The target is the DUF3077 domain-containing protein from Pseudomonas.

Target sequence: MTHSPSPIFLIAPDIDNHTLLEYACVSLASASAMASDFARDLKGPQGQVLLGIQQSIMLGELAVNRALDNLDQP

Starting antibody Fv, numbered sequentially along each chain: VH: EVQLVESGGGLVQPGRSLRLSCAASGFTFSTYQMHWVRQVPGKGLEWVSGILLDEGNTGYVKSVKGRFTISRDNAKNSLYLQMNSLRAEDTALYYCVKDGWDEDEGRYTNSWGQGTLVTVSS VL: DIQMTQSPSTLSASVGDRVTITCRASQSILKRLAWYQQKPGKAPKFLIYKASNLARGTPSRFSGSGDGTEFSLTISSLQPDDFATYYCLELYGIVRTFGQGTKVEIK

Modelled complex:
């Protein structure tokens, strides 16, 4: 699993906001799914903390998706 | 004009490897998600793998995870699929797919290549 | 992974009919659903994105709706060119899942 920053932040300062937000939305959705899956394998307090983290990621995802929907409106 | 040209398909025995390539032109490759989708002739579509704008964000259908590796080279406008430990059920036509927001058109655009056939049989 | 259930598998209809195809997701995918049309021997054609937005070149007789887990594609008046197989695709995260497909054929 890579920890490198995305090339789009290093290369193309003129990437449109719609593309950036879509990238963020998909990345957050994927992270949320991984956190949820990992939390099922943990017991007790560690699992509960991870579920809380996943919920925070999901709220961010919803906000980004709302911003994308607003960009699609005429 | 957007062009996606797949190559690297062929007939191979189970357990062997193939590497598919997709040469892209006519758009800014580095700002689009790229995907591999396969289809057994006469059957439905199956999404196989996808990669975001960078090499670090990839996904795979469960049946190929651990065996297939998607990658991209933005400098060469190329998408790849390394397919290891091939099985008979991997036999299909493999499409290269471009997906993303087109700022000039103000809408999502999606383009498919013609496909490259992979046949895995004894 | 998200499961997509598309129905019906086959739909027999006549030119001029109103037809509706549905997809159900095993969890909310918001409006992140696309529809594709495919004819034999050809690559799939992009019809609808974000559940309801027409892609470039999609005739206005096509419409999509849905949010969350239930989605539909409607063809208001079926034309000869519309006999094809239709697929929904969820694209909630990087992993994507097609529905099983709906073949629309002449009755």
């Amino acid at each position: 699993m890579t920890h490198s920053p995305s090339p789009i932040f290093l290369i193309a300062p003129d990437i449109d906001n719609h593309t950036l937000l879509e990238y963020a939305c998909v990345s957050l959705a994927s992270a949320s799914a991984m956190a949820s899956d990992f939390a099922r394998d943990l017991k007790g307090p560690q699992g509960q903390v991870l579920l809380g983290i996943q919920q925070s990621i999901m709220l961010g995802e919803l906000a980004v998706n709302r911003a994308l929907d607003n960009l699609d409106q005429p | 004009e957007v062009q996606l040209v797949e190559s690297g398909g062929g007939l191979v025995q189970p357990g062997r490897s193939l590497r598919l390539s997709c040469a892209a032109s006519g758009f800014t490759f580095s700002t689009y998600q790229m995907h591999w989708v396969r289809q057994v002739p006469g059957k439905g579509l199956e999404w196989v793998s996808g990669i975001l704008l960078d090499e670090g964000n990839t996904g795979y259908v469960k049946s190929v995870k651990g065996r297939f590796t998607i990658s991209r080279d933005n400098a060469k406008n190329s998408l790849y699929l390394q397919m290891n430990s091939l099985r008979a059920e991997d036999t299909a036509l493999y499409y290269c797919v471009k997906d993303g927001w087109d700022e000039d058109e103000g809408r999502y655009t999606n383009s498919w290549g013609q496909g490259t056939l992979v046949t895995v049989s004894s | 992974d998200i499961q997509m259930t598309q129905s019906p598998s086959t739909l027999s209809a006549s030119v001029g009919d109103r037809v509706t195809i549905t997809c159900r997701a095993s969890q909310s995918i918001l409006k992140r659903l696309a529809w594709y049309q495919q004819k034999p021997g050809k690559a799939p054609k992009f019809l609808i994105y974000k559940a309801s937005n027409l892609a470039r070149g999609t005739p206005s007789r096509f419409s999509g709706s849905g949010d969350g887990t239930e989605f539909s594609l409607t063809i208001s008046s079926l034309q000869p060119d519309d006999f094809a197989t239709y697929y929904c695709l969820e694209l909630y995260g990087i992993v994507r899942t097609f529905g099983q497909g709906t073949k629309v054929e002449i009755k």

All structures and binding effects described here are computational predictions, and none is an experimental observation.

The first variant combines H:Gln33→Glu, H:Leu52→Pro, H:Asn57→Asp and L:Tyr92→Gly (H: and L: mark the heavy and light chains; unprefixed residues are the target's). H:Gln33 grazes Glu22 and Val26, H:Leu52 rests against Tyr23 and Val26, H:Asn57 hydrogen-bonds to Tyr23, and L:Tyr92 contacts Ala29 and hydrogen-bonds to Glu61. When these replacements enter the starting design, predicted binding declines sharply. No reliable complex emerges. Added acid near Glu22 and lost packing could both contribute, and the starting design remains the template, the best design so far.

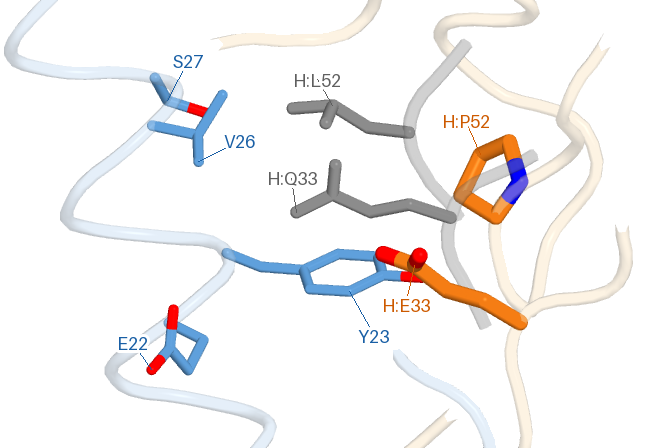
H:Leu52→Pro and H:Gln33→Glu near Glu22, Tyr23 and Val26, with old side chains gray, new ones orange and target residues blue. These views use one predicted model apiece and draw its polar contacts as dashes; some don't hold up in repeat predictions, and the text doesn't count them.

H:Asn57→Gln alters the CDR-H2 hydrogen-bond partner of Tyr23, while L:Ile94→Lys alters a CDR-L3 residue whose backbone bonds to Ser30. The predicted outcome for target engagement is essentially no change, and neither is retained. H:Gln57 lies against Tyr23 without the hydrogen bond. L:Lys94 contacts Val26 and Ser30 and keeps the backbone bond, which suggests that the main chain matters more than the side chain here.

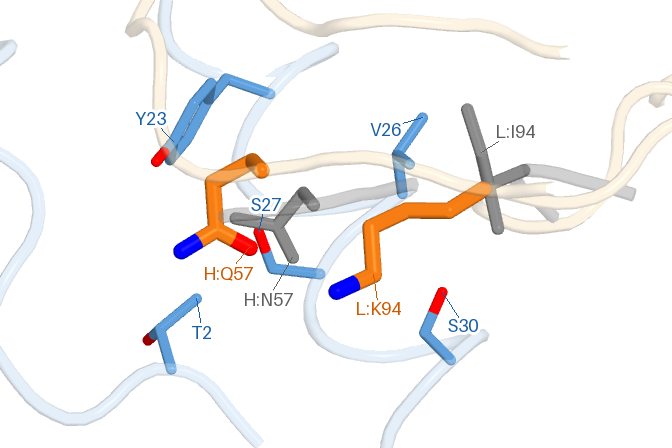
L:Ile94→Lys and H:Asn57→Gln with Tyr23, Val26 and Ser30.

H:Glu103→Lys is paired with L:Leu91→Asn. H:Glu103, in CDR-H3, presses against the like-charged loop residue Asp16, whereas L:Leu91 has no persistent target contact. Assessed against the target, the variant shows a predicted gain in affinity and becomes the template. H:Lys103 still touches Asp16, without a salt bridge, and L:Asn91 also stays clear of the target. Relief of charge repulsion is the likeliest explanation, although the replacements are not separated.

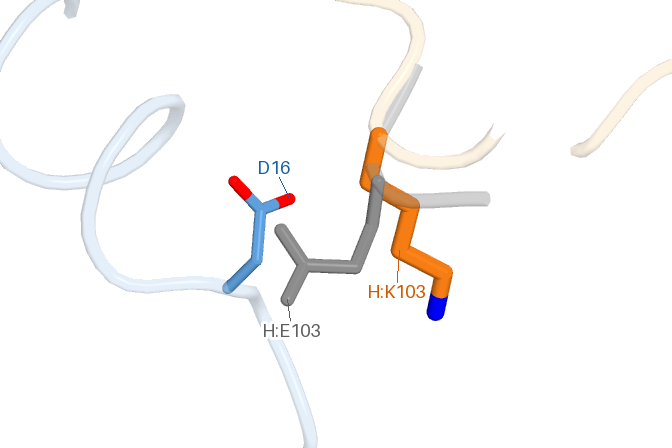
H:Glu103→Lys beside Asp16.

The next variant carries H:Leu53→Met, H:Glu55→Asp and H:Gly56→His in CDR-H2, with L:Gly93→Ala in CDR-L3. H:Leu53 contacts Ile8, H:Glu55 has no lasting partner, H:Gly56 brushes His3, and L:Gly93 skims Val26, Ala29 and Ser30. The set is predicted to be affinity-enhancing, and all four enter the template. H:Met53 spans Ile8 and Tyr23, H:His56 meets Pro5, and L:Ala93 settles against Ala29 and Ser30, while H:Asp55 remains unengaged. H:Leu52 now reaches Ser27, and H:Asn57 transfers its hydrogen bond there from Tyr23. Fuller packing plausibly accounts for the gain, but no single replacement can be credited.

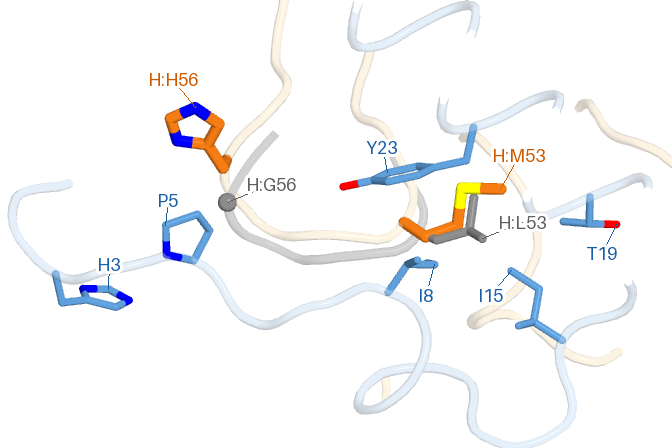
H:Leu53→Met and H:Gly56→His with His3, Pro5, Ile8 and Tyr23.

L:Ile94→Pro changes the residue that forms the backbone hydrogen bond to Ser30. In short, binding is predicted to be much worse, and the template stands. L:Pro94 touches Val26 and Ser30, but the bond disappears, as do the contacts of L:Ala93 with Ala29, H:Leu52 with Ser27 and H:His56 with Pro5. New contacts elsewhere do not compensate. Proline lacks an amide hydrogen and restricts the backbone, which probably explains why it differs from isoleucine and lysine here.

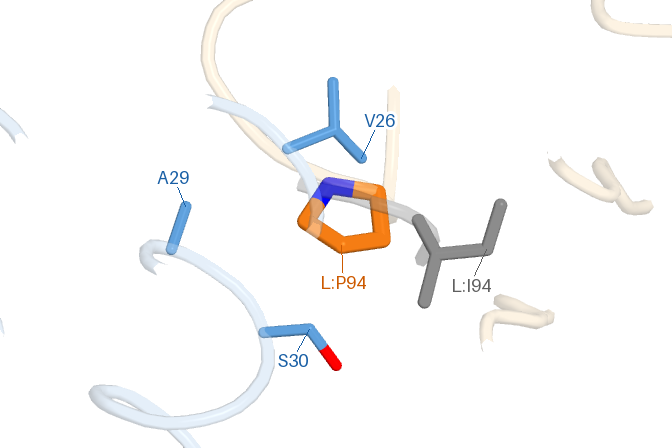
L:Ile94→Pro with Val26, Ala29 and Ser30.

L:Arg32→Ile accompanies L:Ala93→His. L:Arg32, in CDR-L1, forms a salt bridge with Glu22 and a hydrogen bond with Asn65, and L:Ala93 sits against Ala29 and Ser30. When both are introduced into the template, modelled binding declines steeply, so neither is kept. L:Ile32 only grazes Asn65, L:His93 retains Ala29 alone, and H:Tyr108 loses its hydrogen bond to Glu22. Stripping Glu22 of polar partners is a likely cause, though histidine may also be too bulky against the helix.

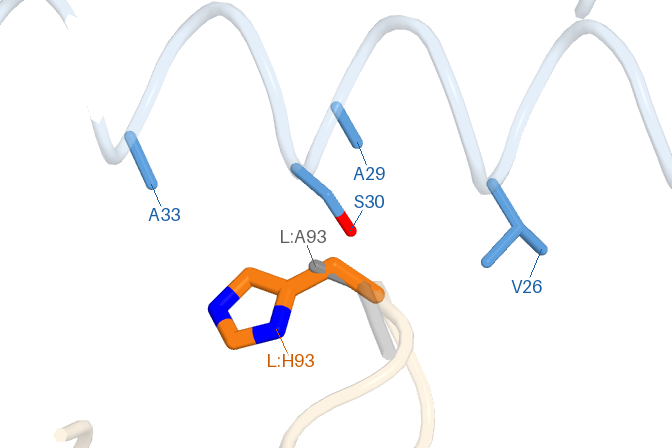
L:Ala93→His with Val26, Ala29, Ser30 and Ala33.

H:Trp101→Asp and H:Tyr108→Ser replace CDR-H3 aromatics that both lie against His18, with H:Tyr108 also contacting and hydrogen-bonding to Glu22. The computed outcome for engagement is a large loss, and the template is unchanged. The complex cannot be modelled reliably. Small polar side chains presumably cannot cover His18 as the rings do, and the aspartate adds negative charge to an already acidic neighborhood.

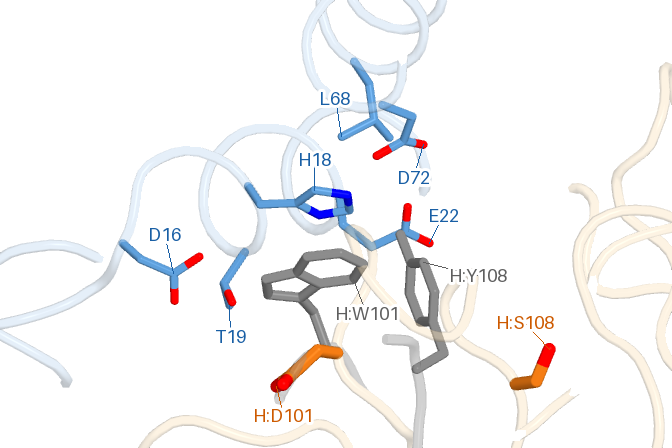
H:Trp101→Asp and H:Tyr108→Ser laid onto the earlier design's pose, with Asp16, His18 and Glu22.

H:Tyr108→His varies the same partner of His18 and Glu22, alongside L:Leu30→Val at a CDR-L1 residue touching Leu62. Against the target, this variant registers a predicted loss in affinity and is set aside. H:His108 keeps the Glu22 hydrogen bond but not the packing, L:Val30 has no steady contact, and L:Arg32 moves its salt bridge from Glu22 to Glu61. Both new side chains are smaller, so reduced reach may underlie the loss.

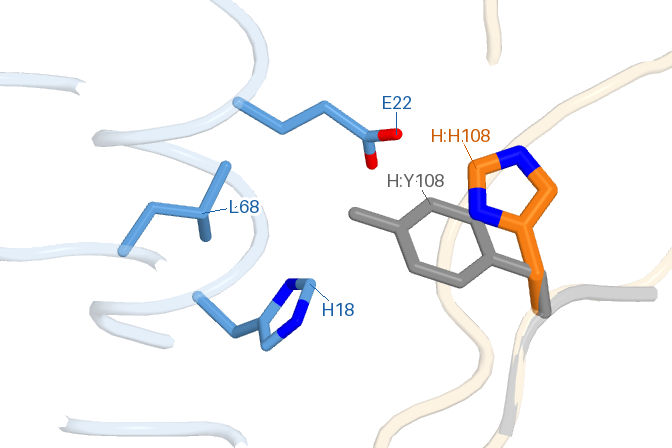
H:Tyr108→His with His18, Glu22 and Leu68.

H:Lys103→Arg exchanges one basic residue for another next to Asp16. The replacement is classed as affinity-neutral in the prediction, and lysine stays. H:Arg103 keeps the Asp16 contact and hydrogen-bonds to the Asp14 backbone. H:Tyr108 gains a hydrogen bond to His18, while H:Asn57 loses its own to Ser27. Either positive side chain appears to suit this acidic loop.

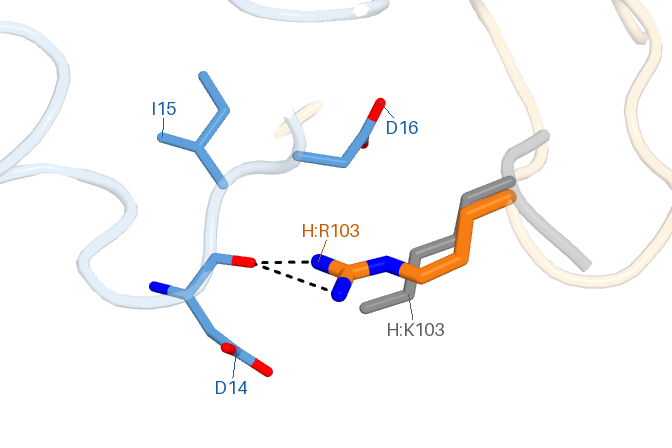
H:Lys103→Arg with Asp14, Ile15 and Asp16.

L:Tyr92→Arg replaces the CDR-L3 ring that contacts Ala29 and Glu61 and hydrogen-bonds to the latter. In brief, better binding is predicted, and the variant becomes the template. L:Arg92 gives up the packing and forms a salt bridge with Glu61. Because this replacement is made alone, the gain belongs to it, and charge pairing with the helical glutamate seems to be worth more than the aromatic contact.

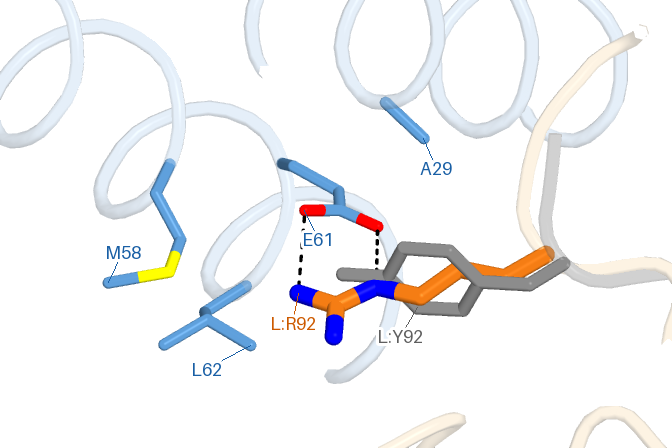
L:Tyr92→Arg with Ala29, Met58, Glu61 and Leu62.

H:Ser30→Ala removes a hydroxyl from a CDR-H1 residue in glancing contact with Ile11 and Ala12. When it is introduced into the template, predicted binding holds steady, and serine is kept. H:Ala30 merely brushes Ile11, consistent with a peripheral position that contributes little with either side chain.

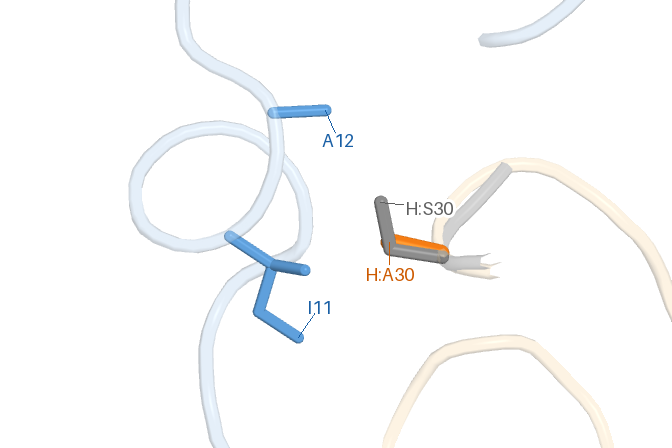
H:Ser30→Ala with Ile11 and Ala12.

L:Ala93→Thr enlarges the side chain facing Ala29 and Ser30. The expected effect on engagement is no appreciable change, so alanine remains. L:Thr93 makes the same contacts, suggesting that the site has room for a small branched residue but gains nothing from it.

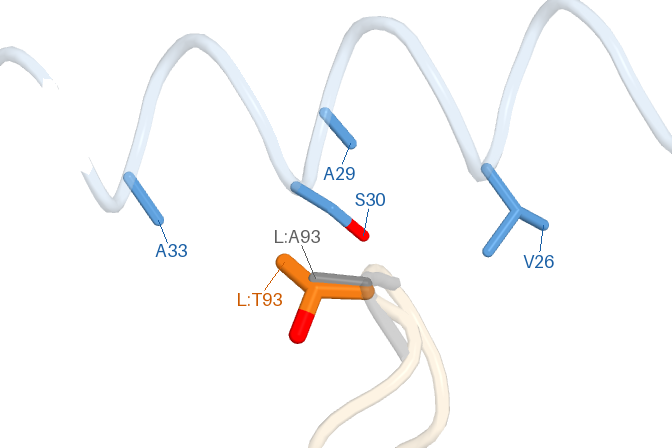
L:Ala93→Thr with Val26, Ala29, Ser30 and Ala33.

H:Tyr108→Gly removes the ring engaging His18 and Glu22, and L:Arg92→Gln neutralizes the salt-bridge partner of Glu61. Evaluated against the target, the pair gives a predicted loss in affinity and is not carried forward. H:Gly108 makes no persistent contact, and L:Gln92 holds Glu61 by a hydrogen bond only. Both changes plausibly cost something, in proportions this variant cannot resolve.

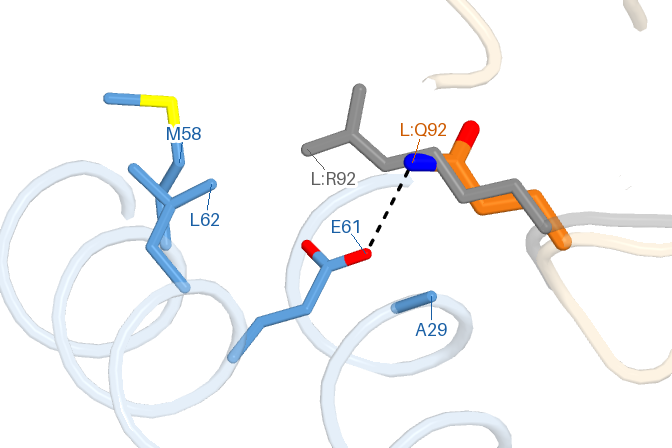
L:Arg92→Gln with Ala29, Met58, Glu61 and Leu62.

L:Lys50→Gln is combined with L:Ala93→Val. L:Lys50, in CDR-L2, forms a salt bridge with Glu22 in the current template, and L:Ala93 contacts Ala29 and Ser30. The combination is predicted to be strongly affinity-reducing, and the template stands. No dependable binding geometry is obtained. Since the similarly shaped threonine is tolerated in place of L:Ala93, the missing lysine charge is the stronger suspect, although valine is not excluded.

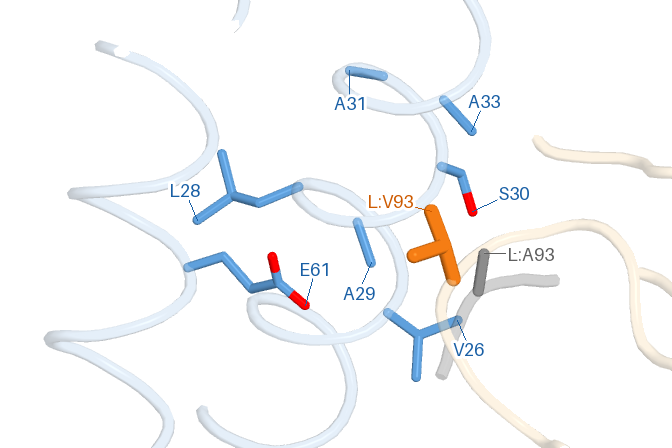
L:Ala93→Val laid onto the earlier design's pose, with Val26, Ala29, Ser30 and Ala33.

H:Asp54→Leu replaces a CDR-H2 residue that both touches and hydrogen-bonds to Tyr23. In short, binding is predicted to be about the same, and aspartate is retained. H:Leu54 lies against Tyr23 without the bond, while H:Asn57 picks up a hydrogen bond to that tyrosine and H:Met53 reaches Ile15. The aspartate's bond thus appears dispensable, perhaps because neighbors compensate.

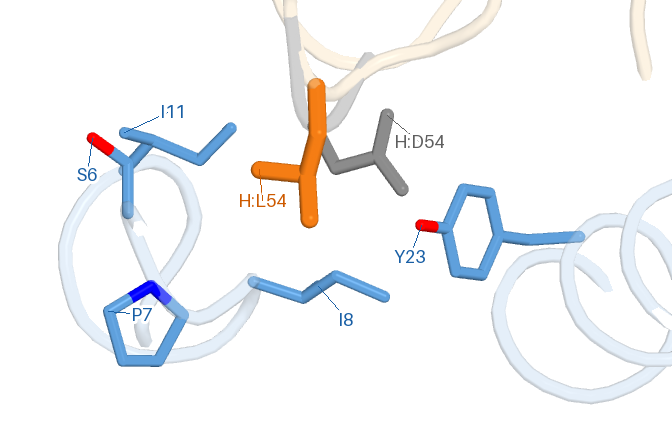
H:Asp54→Leu with Ser6, Pro7, Ile8 and Tyr23.

Another variant joins H:Thr31→Asp, H:Leu52→Gly, H:Asp54→Asn and L:Leu30→Met. H:Thr31 skims Ala12, Ile15 and Thr19; H:Leu52 covers Tyr23, Val26 and Ser27; H:Asp54 bonds to Tyr23; and L:Leu30 touches Leu62. When these enter the template, modelled binding declines, and none is adopted. H:Asp31 meets Ile15 and L:Met30 contacts Glu61 and Leu62, but H:Gly52 disengages, H:Asn54 only grazes Tyr23, and L:Lys50 loses its bridge to Glu22. The vacated hydrophobic patch and broken ion pair probably outweigh the added contacts.

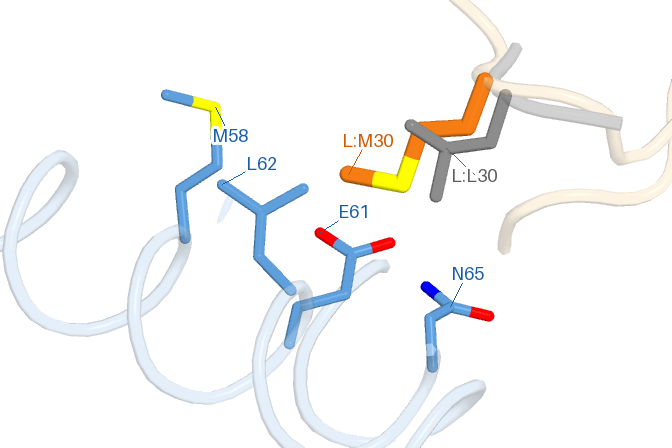
L:Leu30→Met with Met58, Glu61, Leu62 and Asn65.

H:Asp54→Tyr is introduced with L:Leu30→Glu, L:Arg32→Pro and L:Ala93→Pro. In the template, H:Asp54 engages Tyr23, L:Leu30 contacts Leu62, L:Arg32 pairs with Glu22 and Asn65, and L:Ala93 meets Ala29 and Ser30. The predicted outcome for engagement is a severe loss, leaving the template in place. The complex has no well-defined arrangement. Removal of the arginine, added acid near Glu61 and proline-induced loop distortion are all possible causes.

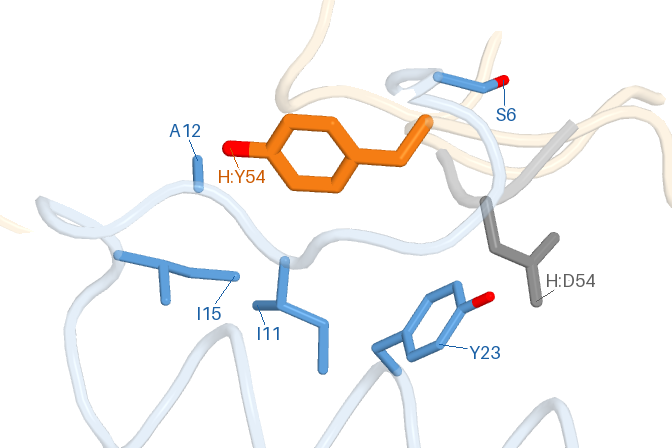
H:Asp54→Tyr with Ser6, Ile11, Ile15 and Tyr23.

The best design overall carries H:Leu53→Met, H:Glu55→Asp, H:Gly56→His, H:Glu103→Lys, L:Leu91→Asn, L:Tyr92→Arg and L:Gly93→Ala. It is predicted to bind far better than the starting design, through a confidently modelled interface.

Final sequence: VH: EVQLVESGGGLVQPGRSLRLSCAASGFTFSTYQMHWVRQVPGKGLEWVSGILMDDHNTGYVKSVKGRFTISRDNAKNSLYLQMNSLRAEDTALYYCVKDGWDKDEGRYTNSWGQGTLVTVSS VL: DIQMTQSPSTLSASVGDRVTITCRASQSILKRLAWYQQKPGKAPKFLIYKASNLARGTPSRFSGSGDGTEFSLTISSLQPDDFATYYCLENRAIVRTFGQGTKVEIK

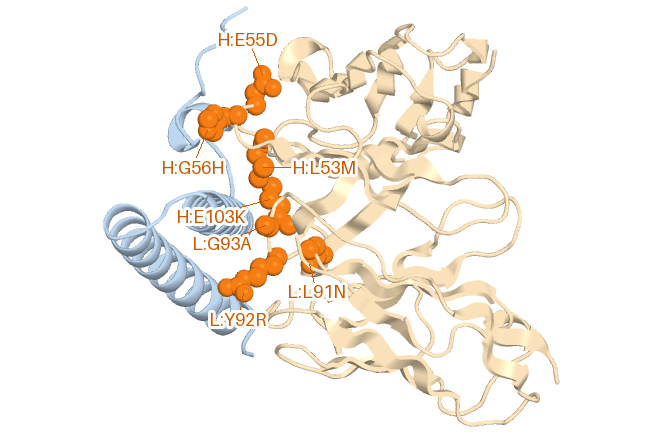
The final complex, with the target pale blue, the binder pale orange and side chains that differ from the start shown as orange spheres.

The predictions favor a binder that meets this target's acidic residues with positive charge: L:Arg32 and L:Lys50 at Glu22, L:Arg92 at Glu61, and lysine or arginine at H:103 beside Asp16. Of these, only L:Arg92 is shown to improve the design as a single replacement. Shape complementarity appears to come from the aromatics H:Trp101 and H:Tyr108 at His18, from H:Leu52 and H:Met53 around Tyr23, and from L:Leu30 at Leu62. Against Ala29 and Ser30, the models accept alanine or threonine at L:93 and favor a residue at L:94 that preserves the backbone hydrogen bond. H:30 and H:54 tolerate alanine and leucine, respectively. The predictions argue against proline at L:94 and, on the evidence of combined replacements, against acids facing the target's carboxylates, loss of the basic partners of Glu22, and shortening of the aromatic and hydrophobic side chains that contact the helices.